# Reading a nanobody interface, one replacement at a time

The nanobody in this walk-through covers a patch near the start of its target, the molybdopterin synthase sulfur carrier subunit from Actinomycetes, a small protein that carries sulfur for molybdopterin synthesis. The patch is mixed. T7, E8 and T9 offer polar groups and exposed backbone. V11, V35 and P36 form a greasy strip beside E34. The small residues G38 and A39 lead to a helix carrying E43, A46 and A47.

Every structure and outcome here was computed, not measured, and any predicted effect on binding may prove mistaken.

Target: MKTVQTTETAVVTLTVRYFAAAKAAAGTAEEQLEVPAGATIDEALAAARSRHDTEFARVLERCSFLLDEVAVRDKSQVVHEGATLDVLPPFAGG

Starting nanobody: QVQLQESGGGLVQAGGSLRLSCAASGRTFRLIYMGWFRKAPGKEREFVAAIWVHGSLTYYADSVKGRFAFSRDNAKNTVYLQMNSLKPEDTAVYYCVATEKFTRRLGRESVWDYWGQGTQVTVSS

Predicted starting complex, target first:
């Protein structure tokens, strides 16, 4: 008999909501994003960027964020299962 | 369309250290994980370590945890496996691997889309 070693990751699912210019750039108002447990907001944003094009990346650079409706001051915060991350471009009338 | 090039293998005495490198080239923007598998004589290939490319999260087989440290250099599209406290049972061909799949099952060979040629690590007693 052989013992098979497997390694599994724990996964966190968050909802990313896009507003205004970010919604236009993302092509959707929201999406589900799966990341490994322990991922930070910065890392979740990097994962979101990889699913979209260059214009989305450009818009994202100018955005601020809410995590569960609380302003994000430190993107090194770890995201939790079921979190909502709001992506808010600067208010510019556009 | 991703090529993986390993380096750093060699001969080392038990208790010693080696550092493996793997450079990824080509269309790397879709990669999700990079990792290492190894093949010892008479054994099936086994998972060693993996890293999530969008962050610093790393995963290790139980047999190497605490002895091996996996890291990534974003600027060079390169990952490193620092192997310390090496044992004769670590003797194997080490393969750099990469995948475009988000998966919970990093230990499964079929998950990994790209494989390097392998680099020999030999640990003498």
């Amino acid at each position: 008999m052989k013992t098979v070693q497997t390694t599994e990751t724990a996964v966190v699912t968050l909802t990313v909501r896009y507003f205004a210019a970010a919604k236009a750039a993302a092509g959707t108002a929201e999406e589900q994003l799966e990341v490994p447990a322990g991922a930070t907001i910065d890392e979740a944003l990097a994962a979101a960027r990889s699913r979209h094009d260059t214009e989305f990346a450009r818009v994202l650079e100018r955005c601020s964020f809410l995590l569960d409706e609380v302003a994000v001051r430190d993107k090194s915060q770890v995201v939790h299962e079921g979190a909502t991350l709001d992506v808010l471009p600067p208010f510019a009338g556009g | 369309q991703v090529q993986l090039q390993e380096s750093g293998g060699g001969l080392v005495q038990a208790g010693g250290s080696l550092r493996l490198s793997c450079a990824a080239s080509g269309r790397t923007f879709r990669l999700i994980y990079m990792g290492w598998f190894r093949k010892a004589p008479g054994k099936e290939r086994e998972f060693v370590a993996a890293i999530w490319v969008h962050g610093s999260l790393t995963y290790y087989a139980d047999s190497v945890k605490g002895r091996f440290a996996f890291s990534r250099d974003n600027a060079k599209n390169t990952v490193y496996l620092q192997m310390n406290s090496l044992k004769p049972e670590d003797t194997a061909v080490y393969y750099c691997v990469a995948t475009e799949k988000f998966t919970r099952r990093l230990g499964r060979e079929s998950v990994w889309d790209y494989w390097g040629q392998g680099t020999q690590v030999t640990v003498s007693s």

Residues are numbered sequentially along each chain, not by an antibody scheme. The binder reaches the target mainly through its three variable loops, CDR1 to CDR3. W52 and L57 in CDR2 and F102 in CDR3 cover the greasy strip and its surroundings, while CDR3 residues 103 to 106 run along T7 to V11. Each variant below is compared with the running best, which at first is the starting design.

## Y33H and Y59H

This variant replaced two tyrosines with histidines. Y33, in CDR1, only brushed the target's T9 and P36; Y59, in CDR2, lay against T9. The calculation disfavored the pair, and the starting design stayed the running best. Neither histidine was placed reliably, so no new contacts can be read. Histidine's smaller ring may have covered the surface less well, but the two effects cannot be separated.

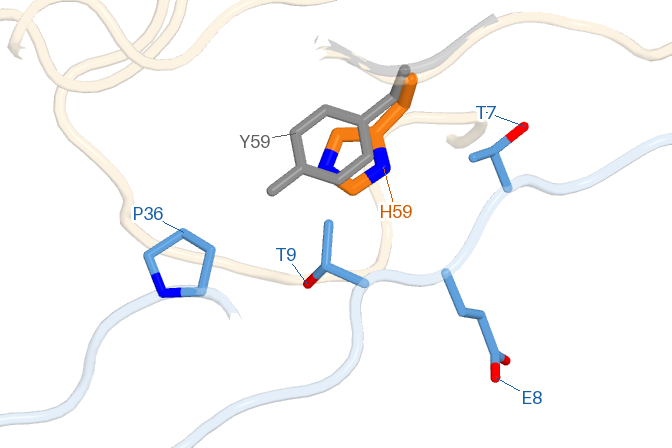
Close-up of Y59H laid onto the earlier design's pose, with the old side chain gray, the new one orange, and the target's T7, E8, T9 and P36 blue. Only one of the repeated predictions is pictured each time, with dashes for its possible hydrogen bonds; the text goes by what most predictions agree on, which may be fewer bonds.

## L106R

L106, in CDR3, paired backbone to backbone with the target's T7 and rested its side chain on T9. Here arginine took its place. The variant was expected to be a weaker binder and was not carried forward. The model gave no dependable position for R106. A long, charged side chain is a drastic change from leucine, and may not have suited its neighbors as they then stood.

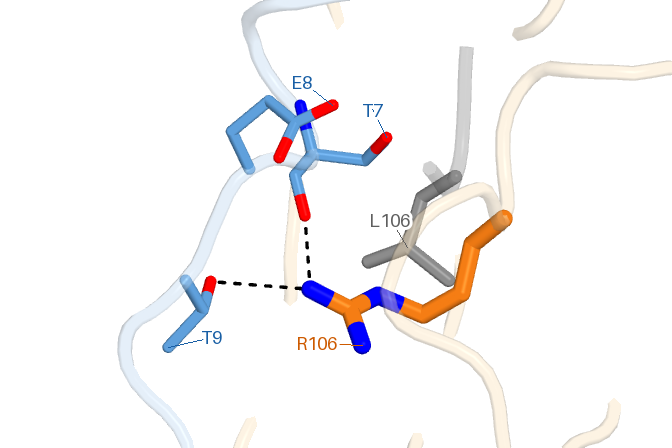
Close-up of L106R with the target's T7, E8 and T9.

## W52H

W52, in CDR2, spread over the target's V35, P36, A39 and E43. Histidine replaced it. The modelled interaction got weaker, so W52 was kept. H52 had no trustworthy placement. The likely reason is lost area: histidine is smaller and more polar than tryptophan, a poor exchange over a largely nonpolar surface.

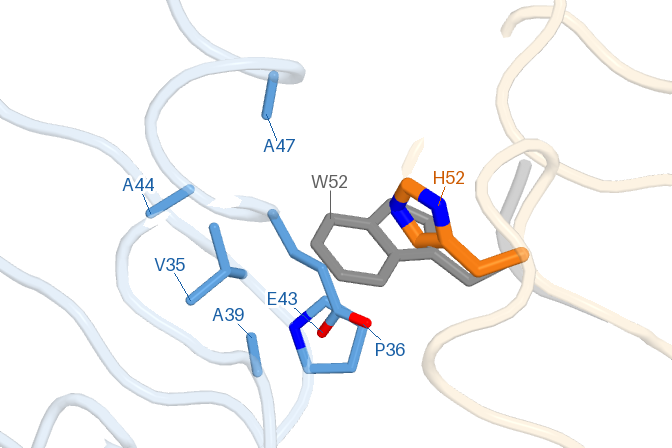
Close-up of W52H laid onto the earlier design's pose, with the target's V35, P36, A39, E43, A44 and A47.

## F102I and L106R

This variant made two replacements in CDR3. F102 sat against the target's V11, E34, V35 and P36; L106 made the T7 and T9 contacts already described. The pair was predicted to stabilize the complex, and both changes were carried forward.

I102 kept all four of F102's contacts. The side chain of R106 now hydrogen-bonded to T9 and to the backbone of T7 and T9. Elsewhere, Y33 gained contact with P36, while T103 and R104 lost backbone bonds to T9 and L57 lost its contact with A39. Since L106R alone had been disfavored, the gain probably depended on F102I or on the two together; F102I had not been tested alone.

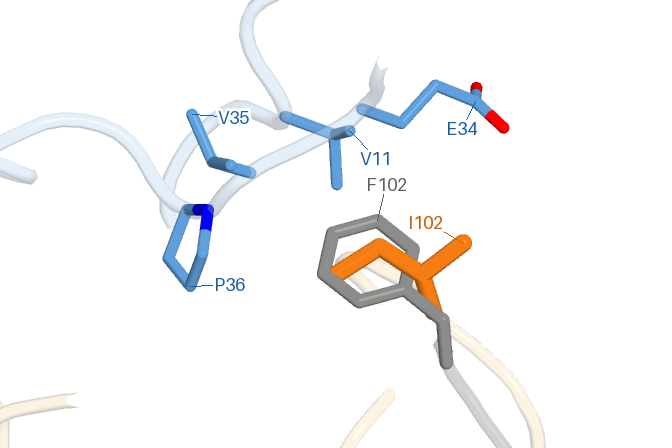
Close-up of F102I with the target's V11, E34, V35 and P36.

## T103N

In the new running best, T103 of CDR3 merely grazed the target's V11. Asparagine replaced it. The result was a large predicted loss, and T103 stayed. N103 could not be placed with confidence. Asparagine lacks threonine's methyl group and is more polar, which may suit a site near a valine poorly, though so slight a contact hardly explains so large an effect.

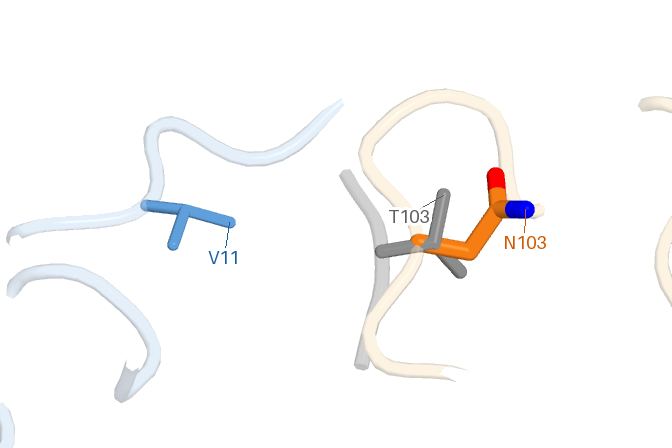
Close-up of T103N with the target's V11.

## R106Y

R106 was bonded through its side chain to T9 and to the backbone of T7 and T9 on the target. Tyrosine replaced it. The calculation disfavored this variant, so R106 remained. Y106 lay against T7, E8 and T9 and hydrogen-bonded to the backbone of E8. R104 also gained contact with V11, while S56 lost a hydrogen bond to E43. The new ring's contacts perhaps did not make up for arginine's several hydrogen bonds.

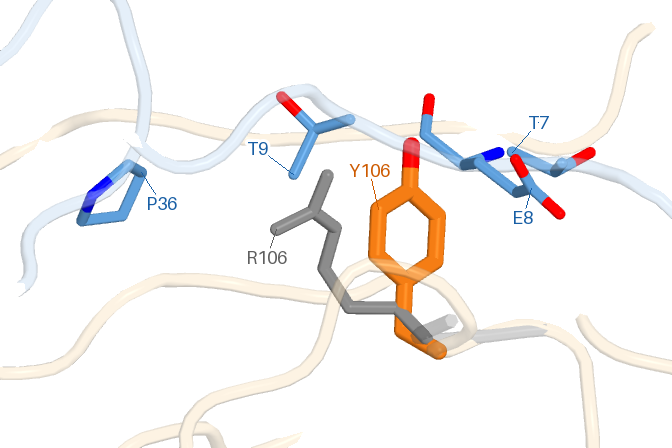
Close-up of R106Y with the target's T7, E8, T9 and P36.

## Y59F

Y59, in CDR2, still rested on the target's T9. Phenylalanine keeps the ring but drops the hydroxyl. This variant was expected to be a much weaker binder, and Y59 was retained. F59 touched both T9 and P36, while I102 lost its contact with P36. Losing the polar hydroxyl may have mattered, although Y59 showed no hydrogen bond to the target, so the contacts leave the size of the loss unexplained.

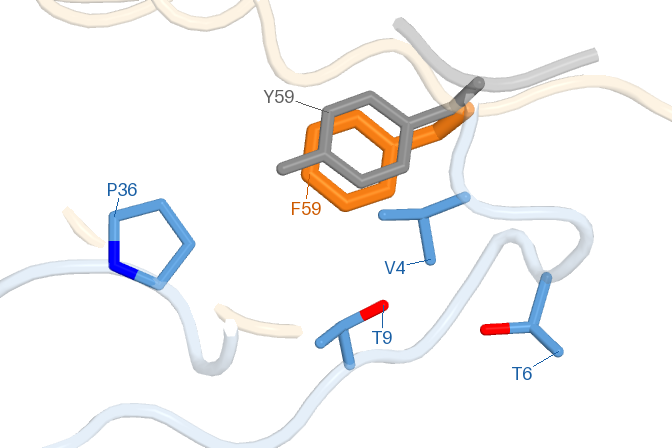
Close-up of Y59F with the target's V4, T6, T9 and P36.

## Y59W

At the same position, tryptophan replaced the tyrosine resting on T9. The complex was predicted to be strongly stabilized, and Y59W joined the running best. W59 reached the target's T7 and P36 and hydrogen-bonded to T9, even though Y33 and I102 both lost contact with P36. Tryptophan combines a larger aromatic surface with a polar N–H group, a plausible match for a site that is part greasy and part polar.

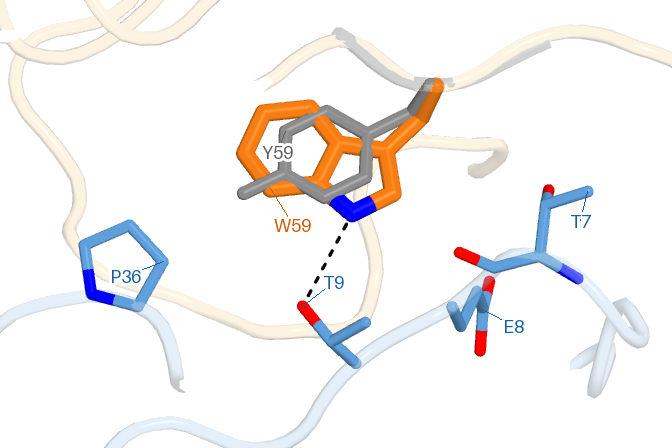
Close-up of Y59W with the target's T7, E8, T9 and P36.

## L57H and R106I

L57, in CDR2, nestled against the target's P36, G38 and A39. R106 held T9 by its side chain and backbone. Histidine and isoleucine replaced them, respectively. The modelled interaction became far weaker, and neither change was kept. Neither new residue had a reliable placement. Histidine is more polar than leucine, and isoleucine cannot make arginine's side-chain hydrogen bonds; either change could have contributed.

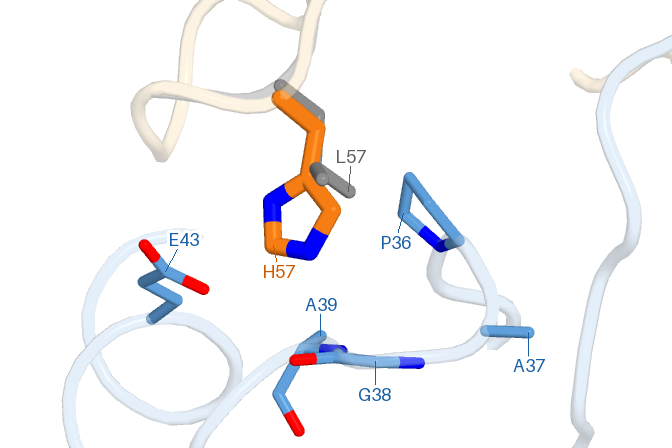
Close-up of L57H with the target's P36, A37, G38, A39 and E43.

## Y33M

Y33, in CDR1, made light contact with the target's V11 and P36. Methionine replaced it. The calculation strongly disfavored the variant, and Y33 stayed. M33 had no dependable position. Methionine lacks both the ring and the hydroxyl of tyrosine, which may be why, but the original contact was too light to account for the whole effect.

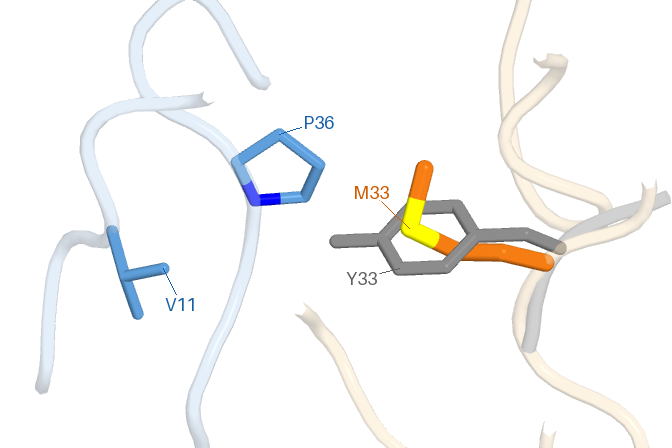
Close-up of Y33M with the target's V11 and P36.

## L57W and R108K

L57 again covered the target's P36, G38 and A39, while R108, in CDR3, scarcely met M1. Tryptophan and lysine replaced them. A large predicted loss followed, leaving the running best unchanged. Neither new side chain was confidently positioned. Lysine preserves the positive charge, so the bulk of tryptophan is the more obvious suspect, but the pair does not prove it.

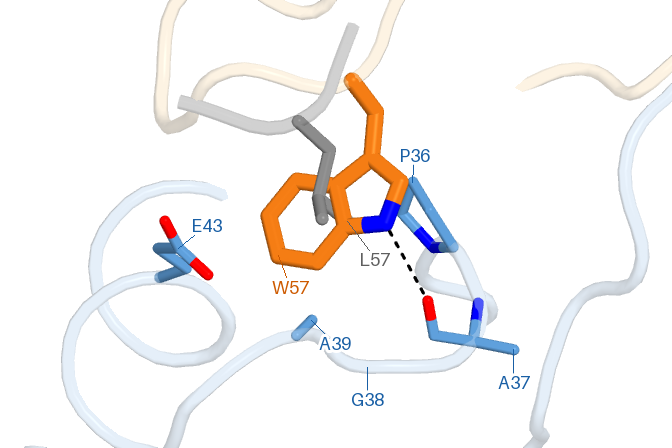
Close-up of L57W with the target's P36, A37, G38, A39 and E43.

## Y33F and S56Y

Y33 lightly touched the target's V11 and P36; S56, in CDR2, used its backbone to hydrogen-bond with E43. Phenylalanine and tyrosine replaced them. This variant was predicted to destabilize the complex severely and was set aside. The model located neither residue reliably. F33 lacks tyrosine's hydroxyl, and Y56 is much bulkier than serine; either could have hurt.

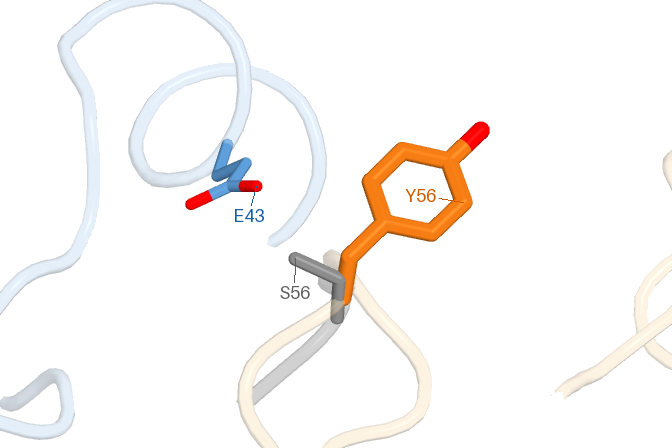
Close-up of S56Y with the target's E43.

## L57F and R108V

The same two positions changed again, this time to phenylalanine and valine. L57 still lay on the target's P36, G38 and A39, and R108 still only skirted M1. The variant was expected to bind much more weakly, so both original residues remained. No firm contacts could be assigned to F57 or V108. A rigid ring may fit poorly where leucine sat, but valine also removed a positive charge, so the cause stays open.

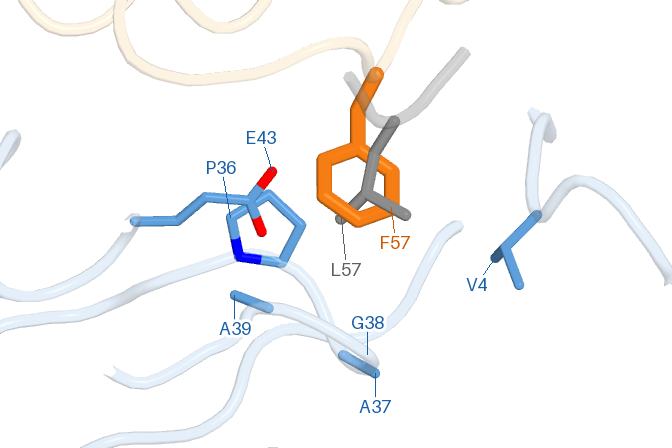
Close-up of L57F with the target's V4, P36, A37, G38, A39 and E43.

## T28I and M34V

Both positions are in CDR1, and neither T28 nor M34 had a steady contact with the target. Isoleucine and valine replaced them. The calculation favored this variant, and both changes were carried forward. The new residues did not touch the target steadily either, but Y33 and I102 each regained contact with P36. An indirect effect on the binder's own shape is possible; the contacts do not establish it, or show which replacement mattered.

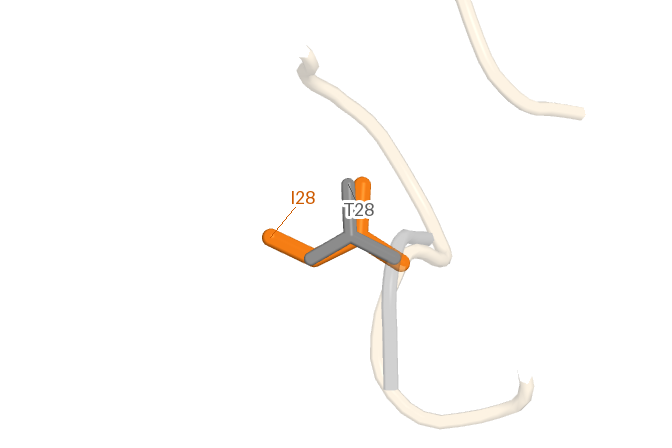
Close-up of T28I, with no target residue near enough to be drawn.

## R106L

R106 hydrogen-bonded through its side chain to T9 and to the backbone of T7 and T9 on the target. Leucine, the starting residue, replaced it. The variant was a predicted loss, and R106 was kept. L106 paired its backbone with T7 and lay against T9. W59 gained contact with T9, and R104 exchanged its contacts with E8 for ones with T9 and V11. Leucine's side chain cannot form hydrogen bonds, which probably outweighed these gains.

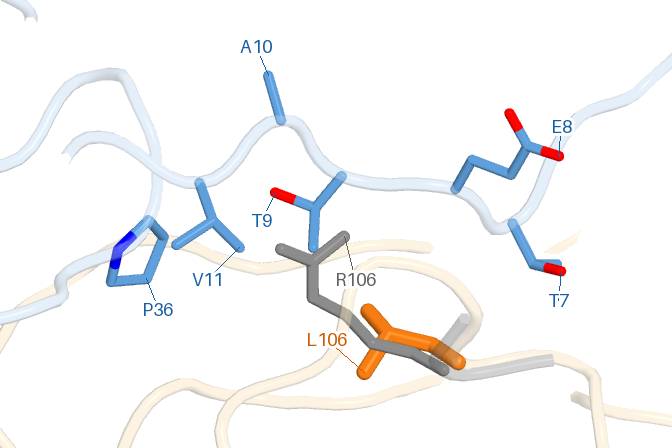
Close-up of R106L with the target's T7, E8, T9, A10, V11 and P36.

## T103V

T103 still just grazed the target's V11. Valine replaced it. The modelled interaction got weaker, so T103 remained. V103 lightly met T9 and V11. Around it, W59 and R104 gained contacts with T9 and R105 with E8, but Y33 lost P36, R104 lost its bond to the backbone of E8, and R106 lost one to the backbone of T9. Valine keeps a methyl group but lacks threonine's hydroxyl, so threonine's mixed character may matter here.

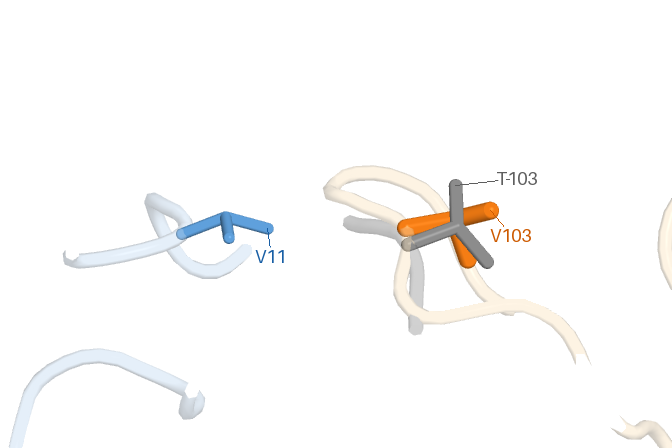
Close-up of T103V with the target's V11.

## The final design

The overall best carried T28I, M34V, Y59W, F102I and L106R, and was predicted to be a much stronger binder than the starting design.

Final nanobody: QVQLQESGGGLVQAGGSLRLSCAASGRIFRLIYVGWFRKAPGKEREFVAAIWVHGSLTWYADSVKGRFAFSRDNAKNTVYLQMNSLKPEDTAVYYCVATEKITRRRGRESVWDYWGQGTQVTVSS

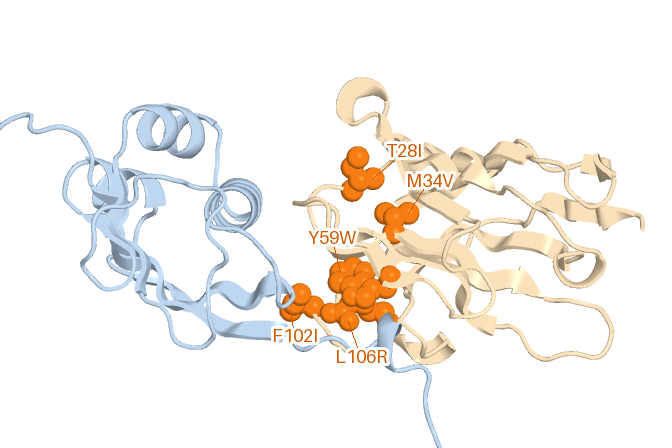
The whole final complex, with the target pale blue, the binder pale orange, and the side chains that differ from the start shown as orange spheres.

## What this target wants from a binder

Over the greasy strip around V35 and P36, the predictions favor broad or compact nonpolar side chains: W52, L57 and I102. Histidine at 52 was disfavored. Every ring tried at 57 came with a second replacement, so keeping leucine there is sensible but not proven.

Beside T7 and T9, they favor side chains that combine reach with polarity. Tryptophan was the best residue tried at 59, ahead of tyrosine and phenylalanine. Arginine at 106 was favored over tyrosine and leucine once I102 was present, but not with F102, so these two positions are best considered together.

Light contact does not mean a position is free to change. Y33 and T103 hardly touched the target, yet no replacement at either was favored, though only methionine was tested alone at 33. S56, which bonds to E43, was changed only alongside Y33, so its own role is unsettled. The gain from T28I and M34V suggests that residues away from the interface can help, for reasons the contacts do not reveal.

What to avoid, on these predictions, is shrinking the aromatic cover at 52, giving up the polar group at 59, or removing arginine's hydrogen bonds at 106 while I102 is in place.